A protein surface made largely of loops poses a mixed chemical problem. Its exposed backbone needs hydrogen-bond partners once water is displaced, its nonpolar side chains offer only small patches to cover, and acidic and basic groups may lie side by side. The site considered here, on a fibronectin type-III domain of the insulin-like receptor of Drosophila melanogaster, presented all of these features across its loops and adjoining strands.

The target sequence was: LKVDLEHANNTESPVRVRWTPPVDPNGEIVTYEVAYKLQKPDQVEEKKCIPAADFNQTAGYLIKLNEGLYSFRVRANSIAGYGDFTEVEHIKVEPP

The starting binder was an antibody Fv: VH: QVQLVQSGAEVKKPGASVKVSCKAFGYTDDKYNIHWVRQAPGQGLEWVGWIDFPTGITRYAQKFQGRVTMTRDTSISTAYMELSRLRSDDTAVYYCARTERGSGGSIKMYWGQGTMVTVSS VL: DIQMTQSPSSVSASVGDRVTIACQASQSINKYLNWYQQRPGKAPQLLIYKASNLASGVPSRFSGSGSGTDFTLTINSLQPEDFATYYCQQLQGIPMTFGGGTKLEIK

Predicted complex (target, then binder):
């Protein structure tokens, strides 16, 4: 599973997250978990679970975020369990 | 070490419902799946369904669709399986099994002790 | 539903023997197959995942092979604790069906 982050144009959702499905998911993929964290002290990692039926690899997943530097990682959940997270990727969200 | 503890044995009449619980103990990631598997006396294993613990998304075997409901309560680390309109051929030991990924992509699996559900008139 | 056919239904063997158990799927399941060991009165235990990978803590005398429709579990140099019932399970699709089981008995 490989993750790519993009700035989305002038929307409420300034980050687009794309990823490719894992090569070896150990069964049918049911959900994806997108985990992200604002890179400030005492911030907790937030998680979004996306049903695989709702995922469009070309369109990606748009996330509503405030300004700041964020780290992202993604993993798949198959009927056999959760896979490993991707390596962490970073993106900075600019003020509007 | 993760341990799954299931609720006690149940004796039910045909037409009733049963709700089996499966409580997890021990420190773990909160991202895992729960499978429900049953075994009639002297018989093999039969998959009933599955729940994604964090989201509550479920998948059921077609033969149980409409009679089974799987839920969970994340605040107490407990999964539930409710089977309605019971018949004598629902008599079985019901197991919960937790699947999670270990380091290096290995799979760890933990099983509850089983709950005997007896359906008799 | 994907049917899983296990053979033999039972086998008698002695300590030290090599035993092979087969599992056949009614359609391709790629390599998404688990093997389980179940002792009488106990919950099943995972032995092999993704056809050939040993689960944590499983002795190396157990091995799995196959892909597509034909799979095998091999136990080299049987030990007394290996006398149990063995099940395969496909995880390619719902319902995640089990084979009928193979009872391994002491000869």
């Amino acid at each position: 599973l490989k993750v790519d982050l993009e700035h989305a144009n002038n929307t409420e959702s300034p980050v687009r997250v794309r990823w490719t499905p894992p090569v070896d998911p150990n069964g049918e993929i049911v959900t994806y978990e997108v985990a992200y964290k604002l890179q400030k002290p005492d911030q907790v990692e937030e998680k979004k679970c996306i049903p695989a039926a709702d995922f469009n690899q070309t369109a990606g997943y748009l996330i509503k975020l405030n300004e700041g530097l964020y780290s992202f990682r993604v993993r798949a959940n198959s009927i056999a369990g959760y896979g490993d997270f991707t390596e962490v990727e970073h993106i900075k969200v600019e003020p509007p | 070490q993760v341990q799954l503890v299931q609720s006690g044995a149940e004796v039910k009449k045909p037409g009733a419902s049963v709700k089996v619980s499966c409580k997890a103990f021990g420190y773990t990631d909160d991202k895992y799946n729960i499978h429900w598997v049953r075994q009639a006396p002297g018989q093999g294993l039969e998959w009933v369904g599955w729940i994604d613990f964090p989201t509550g998304i479920t998948r059921y075997a077609q033969k149980f669709q409409g009679r089974v409901t799987m839920t969970r309560d994340t605040s107490i680390s407990t999964a539930y399986m409710e089977l309605s309109r019971l018949r004598s051929d629902d008599t079985a030991v019901y197991y919960c099994a937790r699947t999670e990924r270990g380091s290096g992509g290995s799979i760890k699996m933990y099983w509850g002790q089983g709950t005997m559900v007896t359906v008799s008139s | 539903d994907i049917q899983m056919t296990q053979s033999p239904s039972s086998v008698s063997a002695s300590v030290g023997d090599r035993v092979t158990i087969a599992c056949q799927a009614s359609q391709s399941i790629n390599k998404y197959l688990n093997w389980y060991q179940q002792r009488p009165g106990k919950a099943p235990q995972l032995l092999i995942y993704k056809a050939s990978n040993l689960a944590s803590g499983v002795p190396s005398r157990f091995s799995g092979s196959g892909s597509g429709t034909d799979f095998t579990l091999t136990i080299n140099s049987l030990q007394p604790e290996d006398f149990a019932t063995y099940y395969c399970q496909q995880l390619q699709g719902i319902p995640m069906t089990f084979g009928g089981g193979t009872k391994l008995e002491i000869k």

All structures and outcomes described here were computed from predictions of the interface, and none was measured. Binder residues carry the prefix H: or L: for the heavy or light chain, target residues have no prefix, and numbering runs sequentially along each chain. Each candidate was made from, and compared with, the best design so far, called the template.

In the starting template, H:Trp50, L:Ile94 and L:Met96 gathered around the target's Ile79, while L:Leu91 rested on Ala80. The heavy chain supplied hydrogen bonds to Asn77 and Tyr82, and light-chain lysines paired with Asp24.

The first candidate, H:Asp52→Phe in CDR-H2, was less likely to bind, by the model. The aspartate had formed hydrogen bonds with Asn77 and Tyr82, whose amide and hydroxyl groups are natural donors to a carboxylate. Phenylalanine could not be placed with confidence, so its contacts were unknown, but its inability to accept those bonds was a plausible cause.

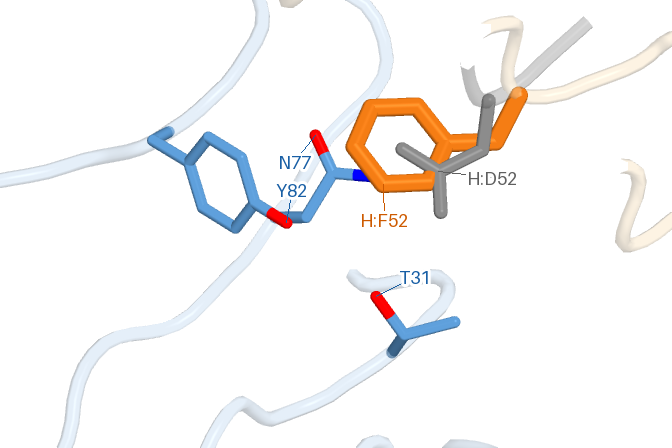
H:Asp52→Phe is shown near Thr31, Asn77 and Tyr82, with the old side chain gray, the new one orange and target residues blue. The close-ups each come from a single predicted structure, whose polar contacts are dashed; the description keeps to bonds found in a majority of the models.

In CDR-H3, H:Arg101→Val left the predicted likelihood of binding about the same. Arginine had lain against Tyr82 and Gly83 and hydrogen-bonded to the Tyr82 backbone, whereas valine kept only the packing against Tyr82. Elsewhere H:Lys31 lost touch with Glu33, but new contacts, including H:His35 against Ile79 and a hydrogen bond from H:Thr99 to the Ala80 backbone, may have compensated.

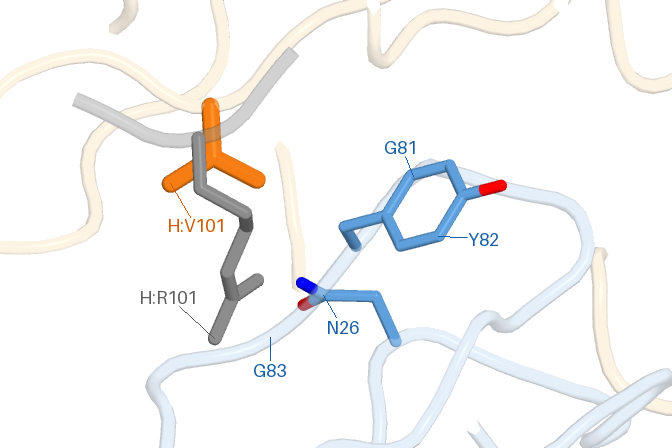
H:Arg101→Val is shown with the target's Asn26, Gly81, Tyr82 and Gly83.

A large aromatic at the same position, H:Arg101→Trp, also made binding neither more nor less likely in the model. The indole spread over Asn26, Gly81 and Tyr82, but the backbone hydrogen bond disappeared, as did the bond between H:Asn33 and Asn77. Broader packing appeared to offset the polar losses, and the template kept its arginine.

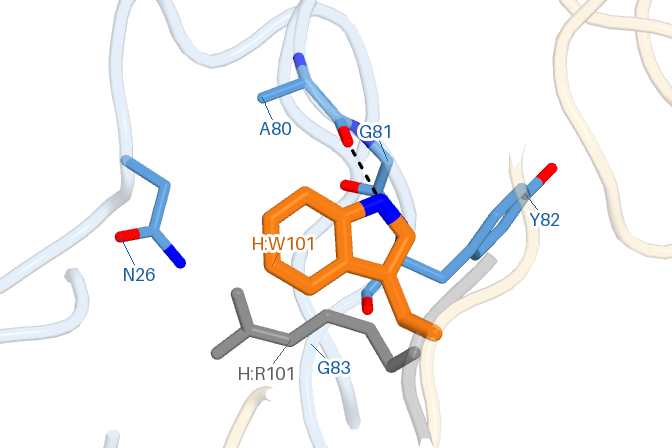
H:Arg101→Trp appears beside Asn26 and the target loop from Ala80 to Gly83.

The candidate carrying L:Tyr32→Trp in CDR-L1 was predicted to be about as likely to bind as the template. Tyrosine had leaned on Asn26. Tryptophan did so too and reached Pro25, touching it and hydrogen-bonding to its backbone. These gains were probably cancelled elsewhere, since L:Lys50 let go of Asp24 and Asn26, and H:Asn33 lost its bond to the Ser78 backbone.

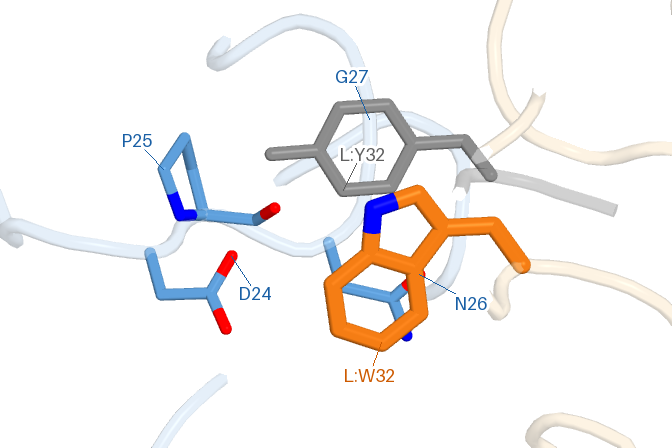
L:Tyr32→Trp is drawn with Asp24, Pro25, Asn26 and Gly27 of the target.

Shortening a CDR-L3 side chain through L:Leu91→Val made no clear difference to the modelled chance of binding. Both residues contacted Ala80, suggesting that either aliphatic group could cover its methyl. The hydrogen bond from H:Trp50 to the Ile79 backbone and the contact of H:Arg101 with Gly83 were lost without evident cost. Leucine stayed.

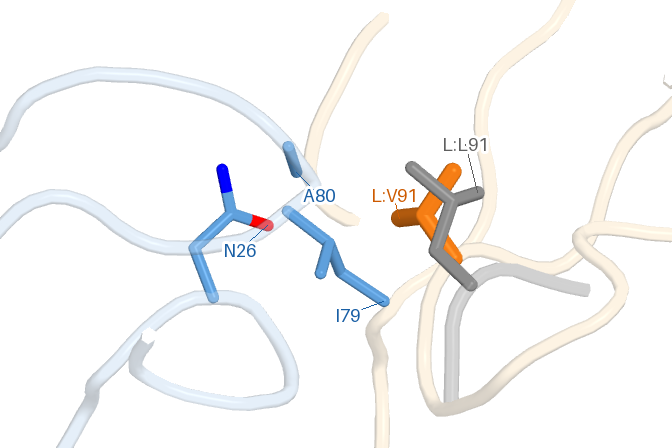
L:Leu91→Val is shown alongside the target's Asn26, Ile79 and Ala80.

With H:Gly105→His in CDR-H3, the computed prospect of binding was again essentially unchanged. Glycine had only grazed Asp84, while the imidazole formed a hydrogen bond to it, and L:Tyr32 gained contact with Pro25. A hydrogen bond at the edge of an interface often just replaces one to water, which may explain why this one earned nothing.

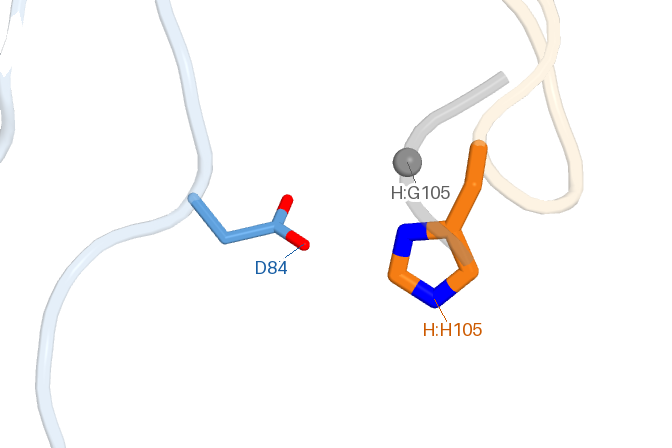
H:Gly105→His is shown next to the target's Asp84.

The model rated H:Ile57→Leu, in CDR-H2, about as likely to bind as the template. Isoleucine had made only glancing contact with Val30, Thr31 and Pro51, and leucine, which branches farther from the backbone, settled against Val30. The added nonpolar contact was presumably too small to matter.

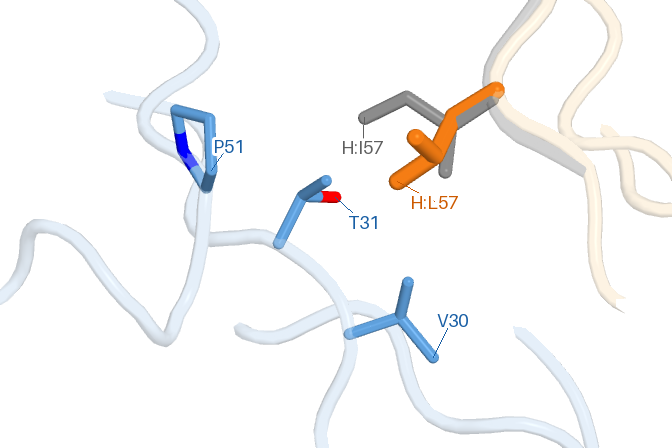
H:Ile57→Leu appears with Val30, Thr31 and Pro51 of the target.

Next, H:Thr99→Asn in CDR-H3 neither raised nor lowered the predicted chance of binding appreciably. Threonine had scarcely reached Ala80 and Gly81, whereas asparagine hydrogen-bonded to the backbone of Ile79 and Ala80. An amide suits exposed peptide groups, but the cost of stripping away its water may have consumed the benefit.

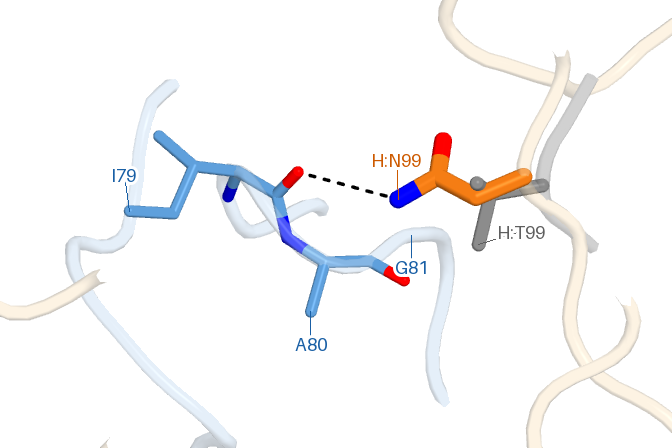
H:Thr99→Asn is drawn beside the target's Ile79, Ala80 and Gly81.

Exchanging one cation for another, L:Lys50→Arg in CDR-L2, gave a candidate that the model placed level with the template. Lysine had formed a salt bridge with Asp24 and rested against Asn26, and arginine retained only the Asn26 contact. The salt bridge therefore seemed to contribute little. The starting design was still the template.

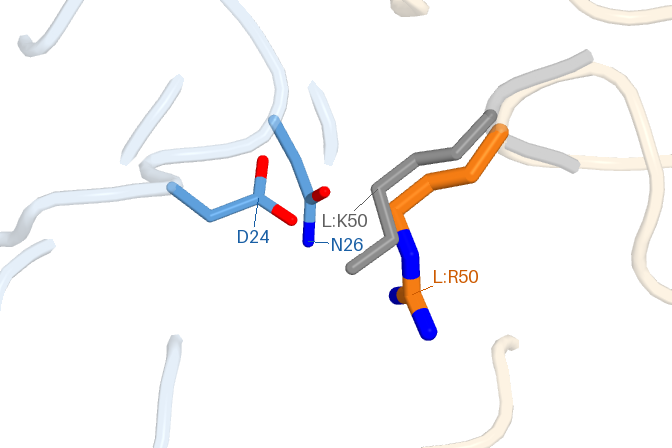
L:Lys50→Arg is shown with the target's Asp24 and Asn26.

The substitution L:Met96→Ile in CDR-L3 made the antibody more likely to bind, by the model. Both side chains lay against Ile79, but isoleucine is branched and less flexible, so it may have fitted that nonpolar surface with less loss of freedom. A salt bridge also appeared between H:Asp30 and Lys47, and the contacts could not show which effect mattered more. This candidate became the template.

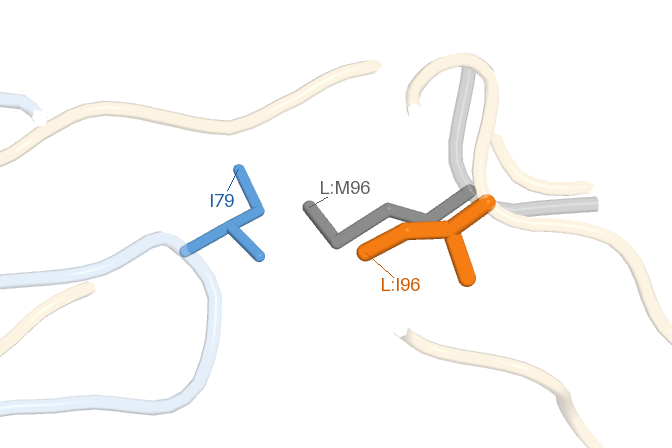
L:Met96→Ile is shown beside the target's Ile79.

On that background, H:Thr55→Gln in CDR-H2 left binding about equally likely in the prediction. Glutamine preserved threonine's contact with Cys49 and was long enough to add a hydrogen bond to Tyr82. Meanwhile H:Lys31 lost the salt bridge it made with Glu33 in this template. The exchange brought no apparent net benefit, and threonine was retained.

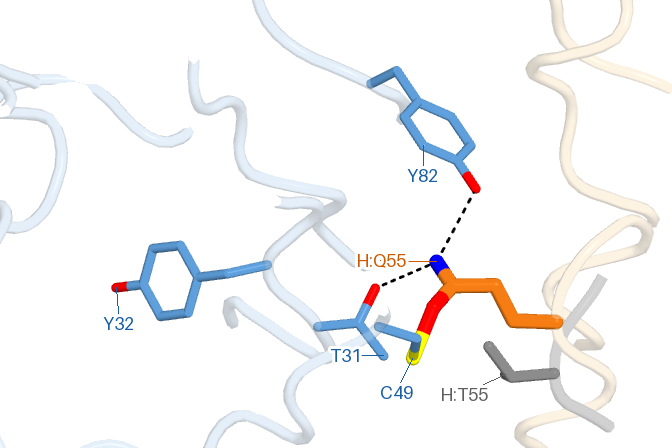
H:Thr55→Gln appears among the target's Thr31, Tyr32, Cys49 and Tyr82.

Back in CDR-L1, L:Tyr32→Ser raised the modelled likelihood of binding. In the template, tyrosine had hydrogen-bonded to Asp24 and pressed against Asn26, whereas serine hydrogen-bonded directly to Asn26. The gain came despite loss of the L:Lys50 salt bridge to Asp24 and the H:Asn33 bond to the Ser78 backbone. Since tryptophan had offered no advantage, a small hydroxyl-bearing residue seemed to suit this polar loop better than a ring. Serine was carried forward with L:Ile96.

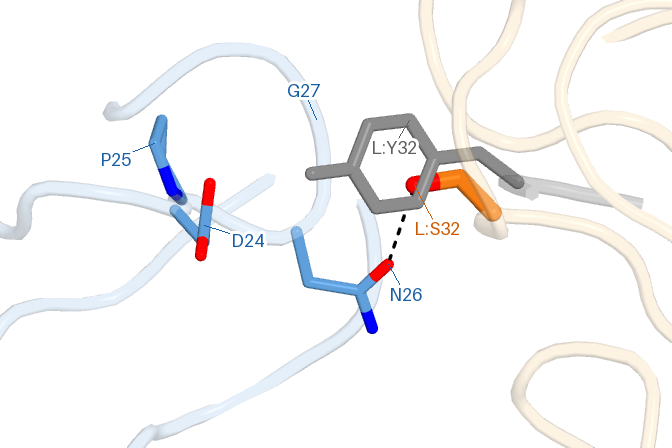
L:Tyr32→Ser is shown against the target segment from Asp24 to Gly27.

A charge reversal in CDR-H1, H:Lys31→Asp, produced a candidate more likely to bind, according to the model. Lysine had paired with Glu33 and lain along Arg75 and Tyr82, bringing its positive charge near the arginine's. Aspartate kept the Tyr82 contact and formed salt bridges with Lys47 and Arg75, while neighbouring H:Asp30 also engaged Arg75.

There were costs: the new carboxylate sat near Glu33, and H:Arg101 came close to Arg75 and lost its bond to the Tyr82 backbone. Matching the target's basic residues apparently outweighed them, and H:Asp31 joined the template.

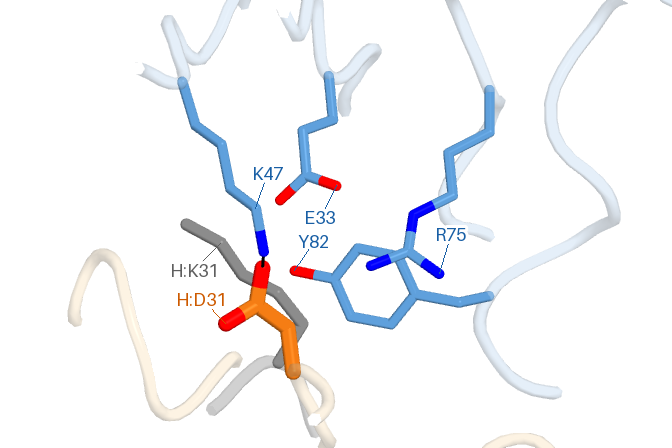
H:Lys31→Asp is drawn with Glu33, Lys47, Arg75 and Tyr82 of the target.

With L:Leu91→Tyr in CDR-L3, binding became far less likely in the model. Tyrosine kept leucine's contact with Ala80 and added Asn26, while H:His35 met Ile79 and L:Lys50 regained Asp24. Across the interface, however, H:Asp30 lost its salt bridge to Arg75, and H:Arg101 no longer lay against Asp84. Valine had been tolerated here, so the bulky ring may have shifted how the antibody sat, although the contacts alone did not explain so large a drop. The template kept leucine.

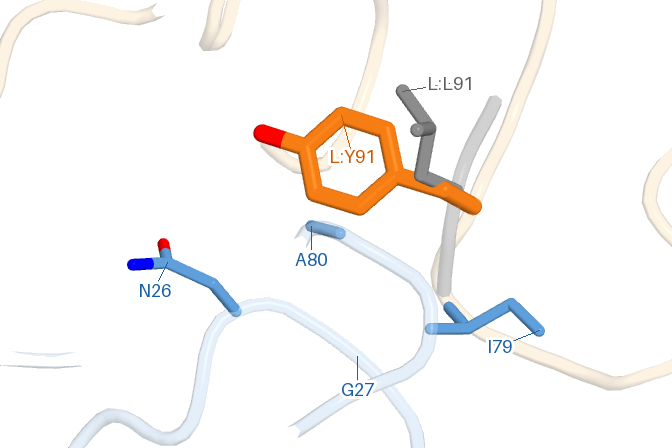
L:Leu91→Tyr appears with the target's Asn26, Gly27, Ile79 and Ala80.

The model judged L:Ser32→Arg in CDR-L1 much less likely to bind than the template. Serine had been hydrogen-bonded to Asn26 and, in this template, to the Gly27 backbone. Arginine looked well connected, with a salt bridge to Asp24 and hydrogen bonds to Asn26 and the Pro25 backbone. Yet the Gly27 bond vanished, along with the H:Asp30 bridge to Arg75 and the packing of H:Arg101 against Asp84 and L:Lys50 against Asn26. Accommodating a long side chain here probably disturbed the wider fit, and serine remained.

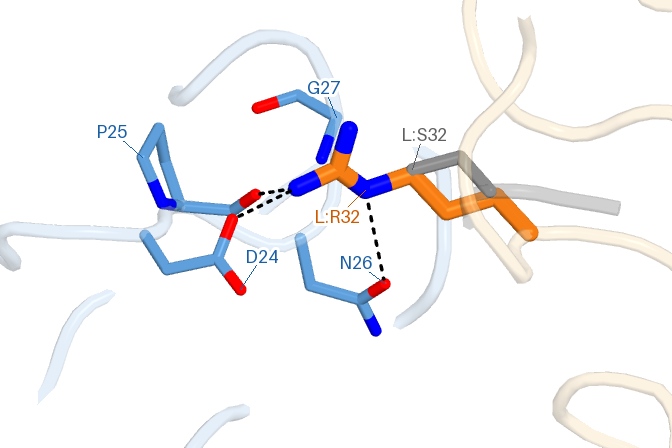
L:Ser32→Arg is shown with the target's Asp24, Pro25, Asn26 and Gly27.

After L:Ile94→Thr in CDR-L3, the antibody was about as likely to bind as before, by the model. Isoleucine had rested against Glu28 and Ile79, while threonine gave up that packing and hydrogen-bonded to Glu28. The polar gain seemed to balance the nonpolar loss, and isoleucine stayed in the template.

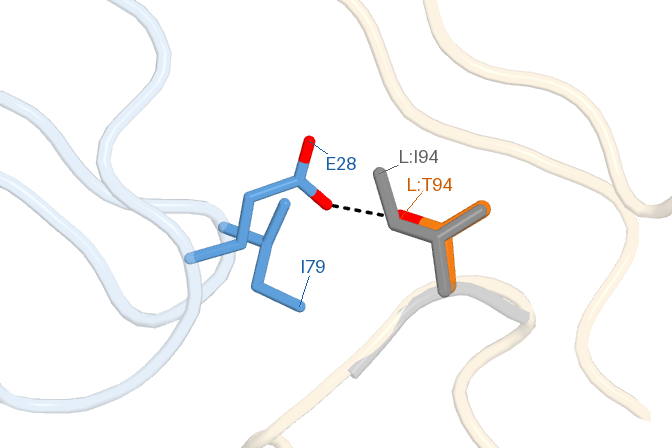
L:Ile94→Thr is drawn beside the target's Glu28 and Ile79.

In CDR-H3, H:Arg101→Phe lowered the predicted likelihood of binding. Although close to the like-charged Arg75, arginine in this template had formed a salt bridge with Asp84 and stretched along Tyr82, Gly83 and Asp84. Phenylalanine touched only Tyr82, and the H:Asp30 bridge to Arg75 was lost too. Valine and tryptophan had been tolerated when arginine lacked the Asp84 bridge, so the value of this position may have depended on the surrounding design.

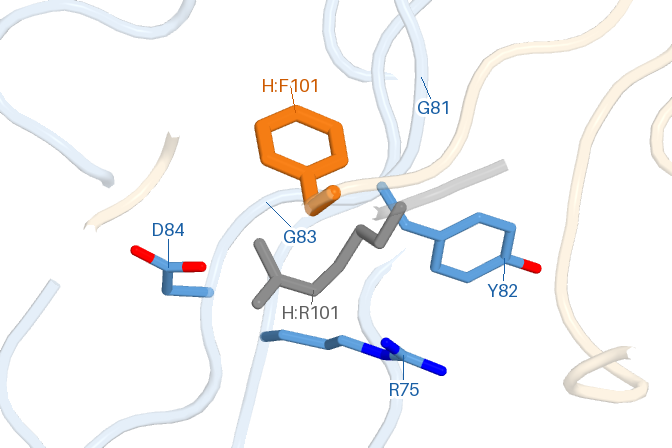
H:Arg101→Phe appears with Arg75 and the target loop from Gly81 to Asp84.

The best design overall combined L:Met96→Ile, L:Tyr32→Ser and H:Lys31→Asp. By the model, it was far more likely to bind than the starting antibody, and its interface was predicted with confidence.

Its sequence was: VH: QVQLVQSGAEVKKPGASVKVSCKAFGYTDDDYNIHWVRQAPGQGLEWVGWIDFPTGITRYAQKFQGRVTMTRDTSISTAYMELSRLRSDDTAVYYCARTERGSGGSIKMYWGQGTMVTVSS VL: DIQMTQSPSSVSASVGDRVTIACQASQSINKSLNWYQQRPGKAPQLLIYKASNLASGVPSRFSGSGSGTDFTLTINSLQPEDFATYYCQQLQGIPITFGGGTKLEIK

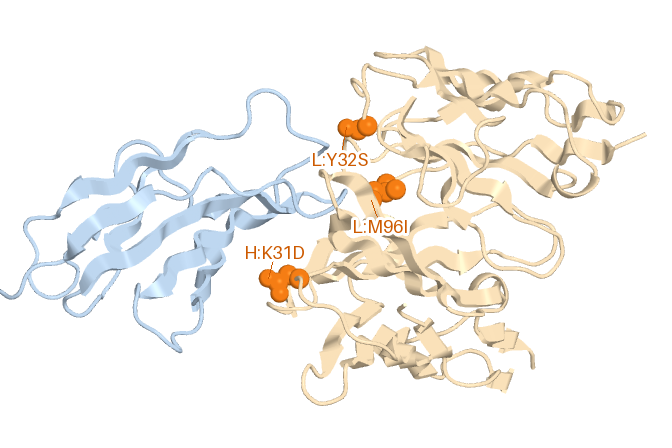
The whole final complex is shown with the target pale blue, the binder pale orange and the side chains that differ from the start as orange spheres.

Taken together, the predictions favored a binder that surrounded Ile79 and Ala80 with nonpolar side chains, supplied here by H:Trp50, L:Leu91, L:Ile94 and L:Ile96. Isoleucine was preferred to methionine at L:96, either leucine or valine served at L:91, and L:94 tolerated threonine. Around that patch, they favored hydrogen bonds from H:Asp52 to Asn77 and Tyr82, and from a small L:Ser32 to Asn26 and the Gly27 backbone. The preferred charges were complementary, with H:Asp30 and H:Asp31 facing the basic patch of Lys47 and Arg75, and H:Arg101 reaching along Tyr82 to Asp84.

The predictions argued against tyrosine at L:91, large side chains at L:32, lysine at H:31, and phenylalanine in place of either H:Asp52 or a salt-bridged H:Arg101. Extra contacts at H:55, H:57, H:99 and H:105 brought no clear benefit, which suggested that matching size and charge to the site mattered more than simply adding contacts.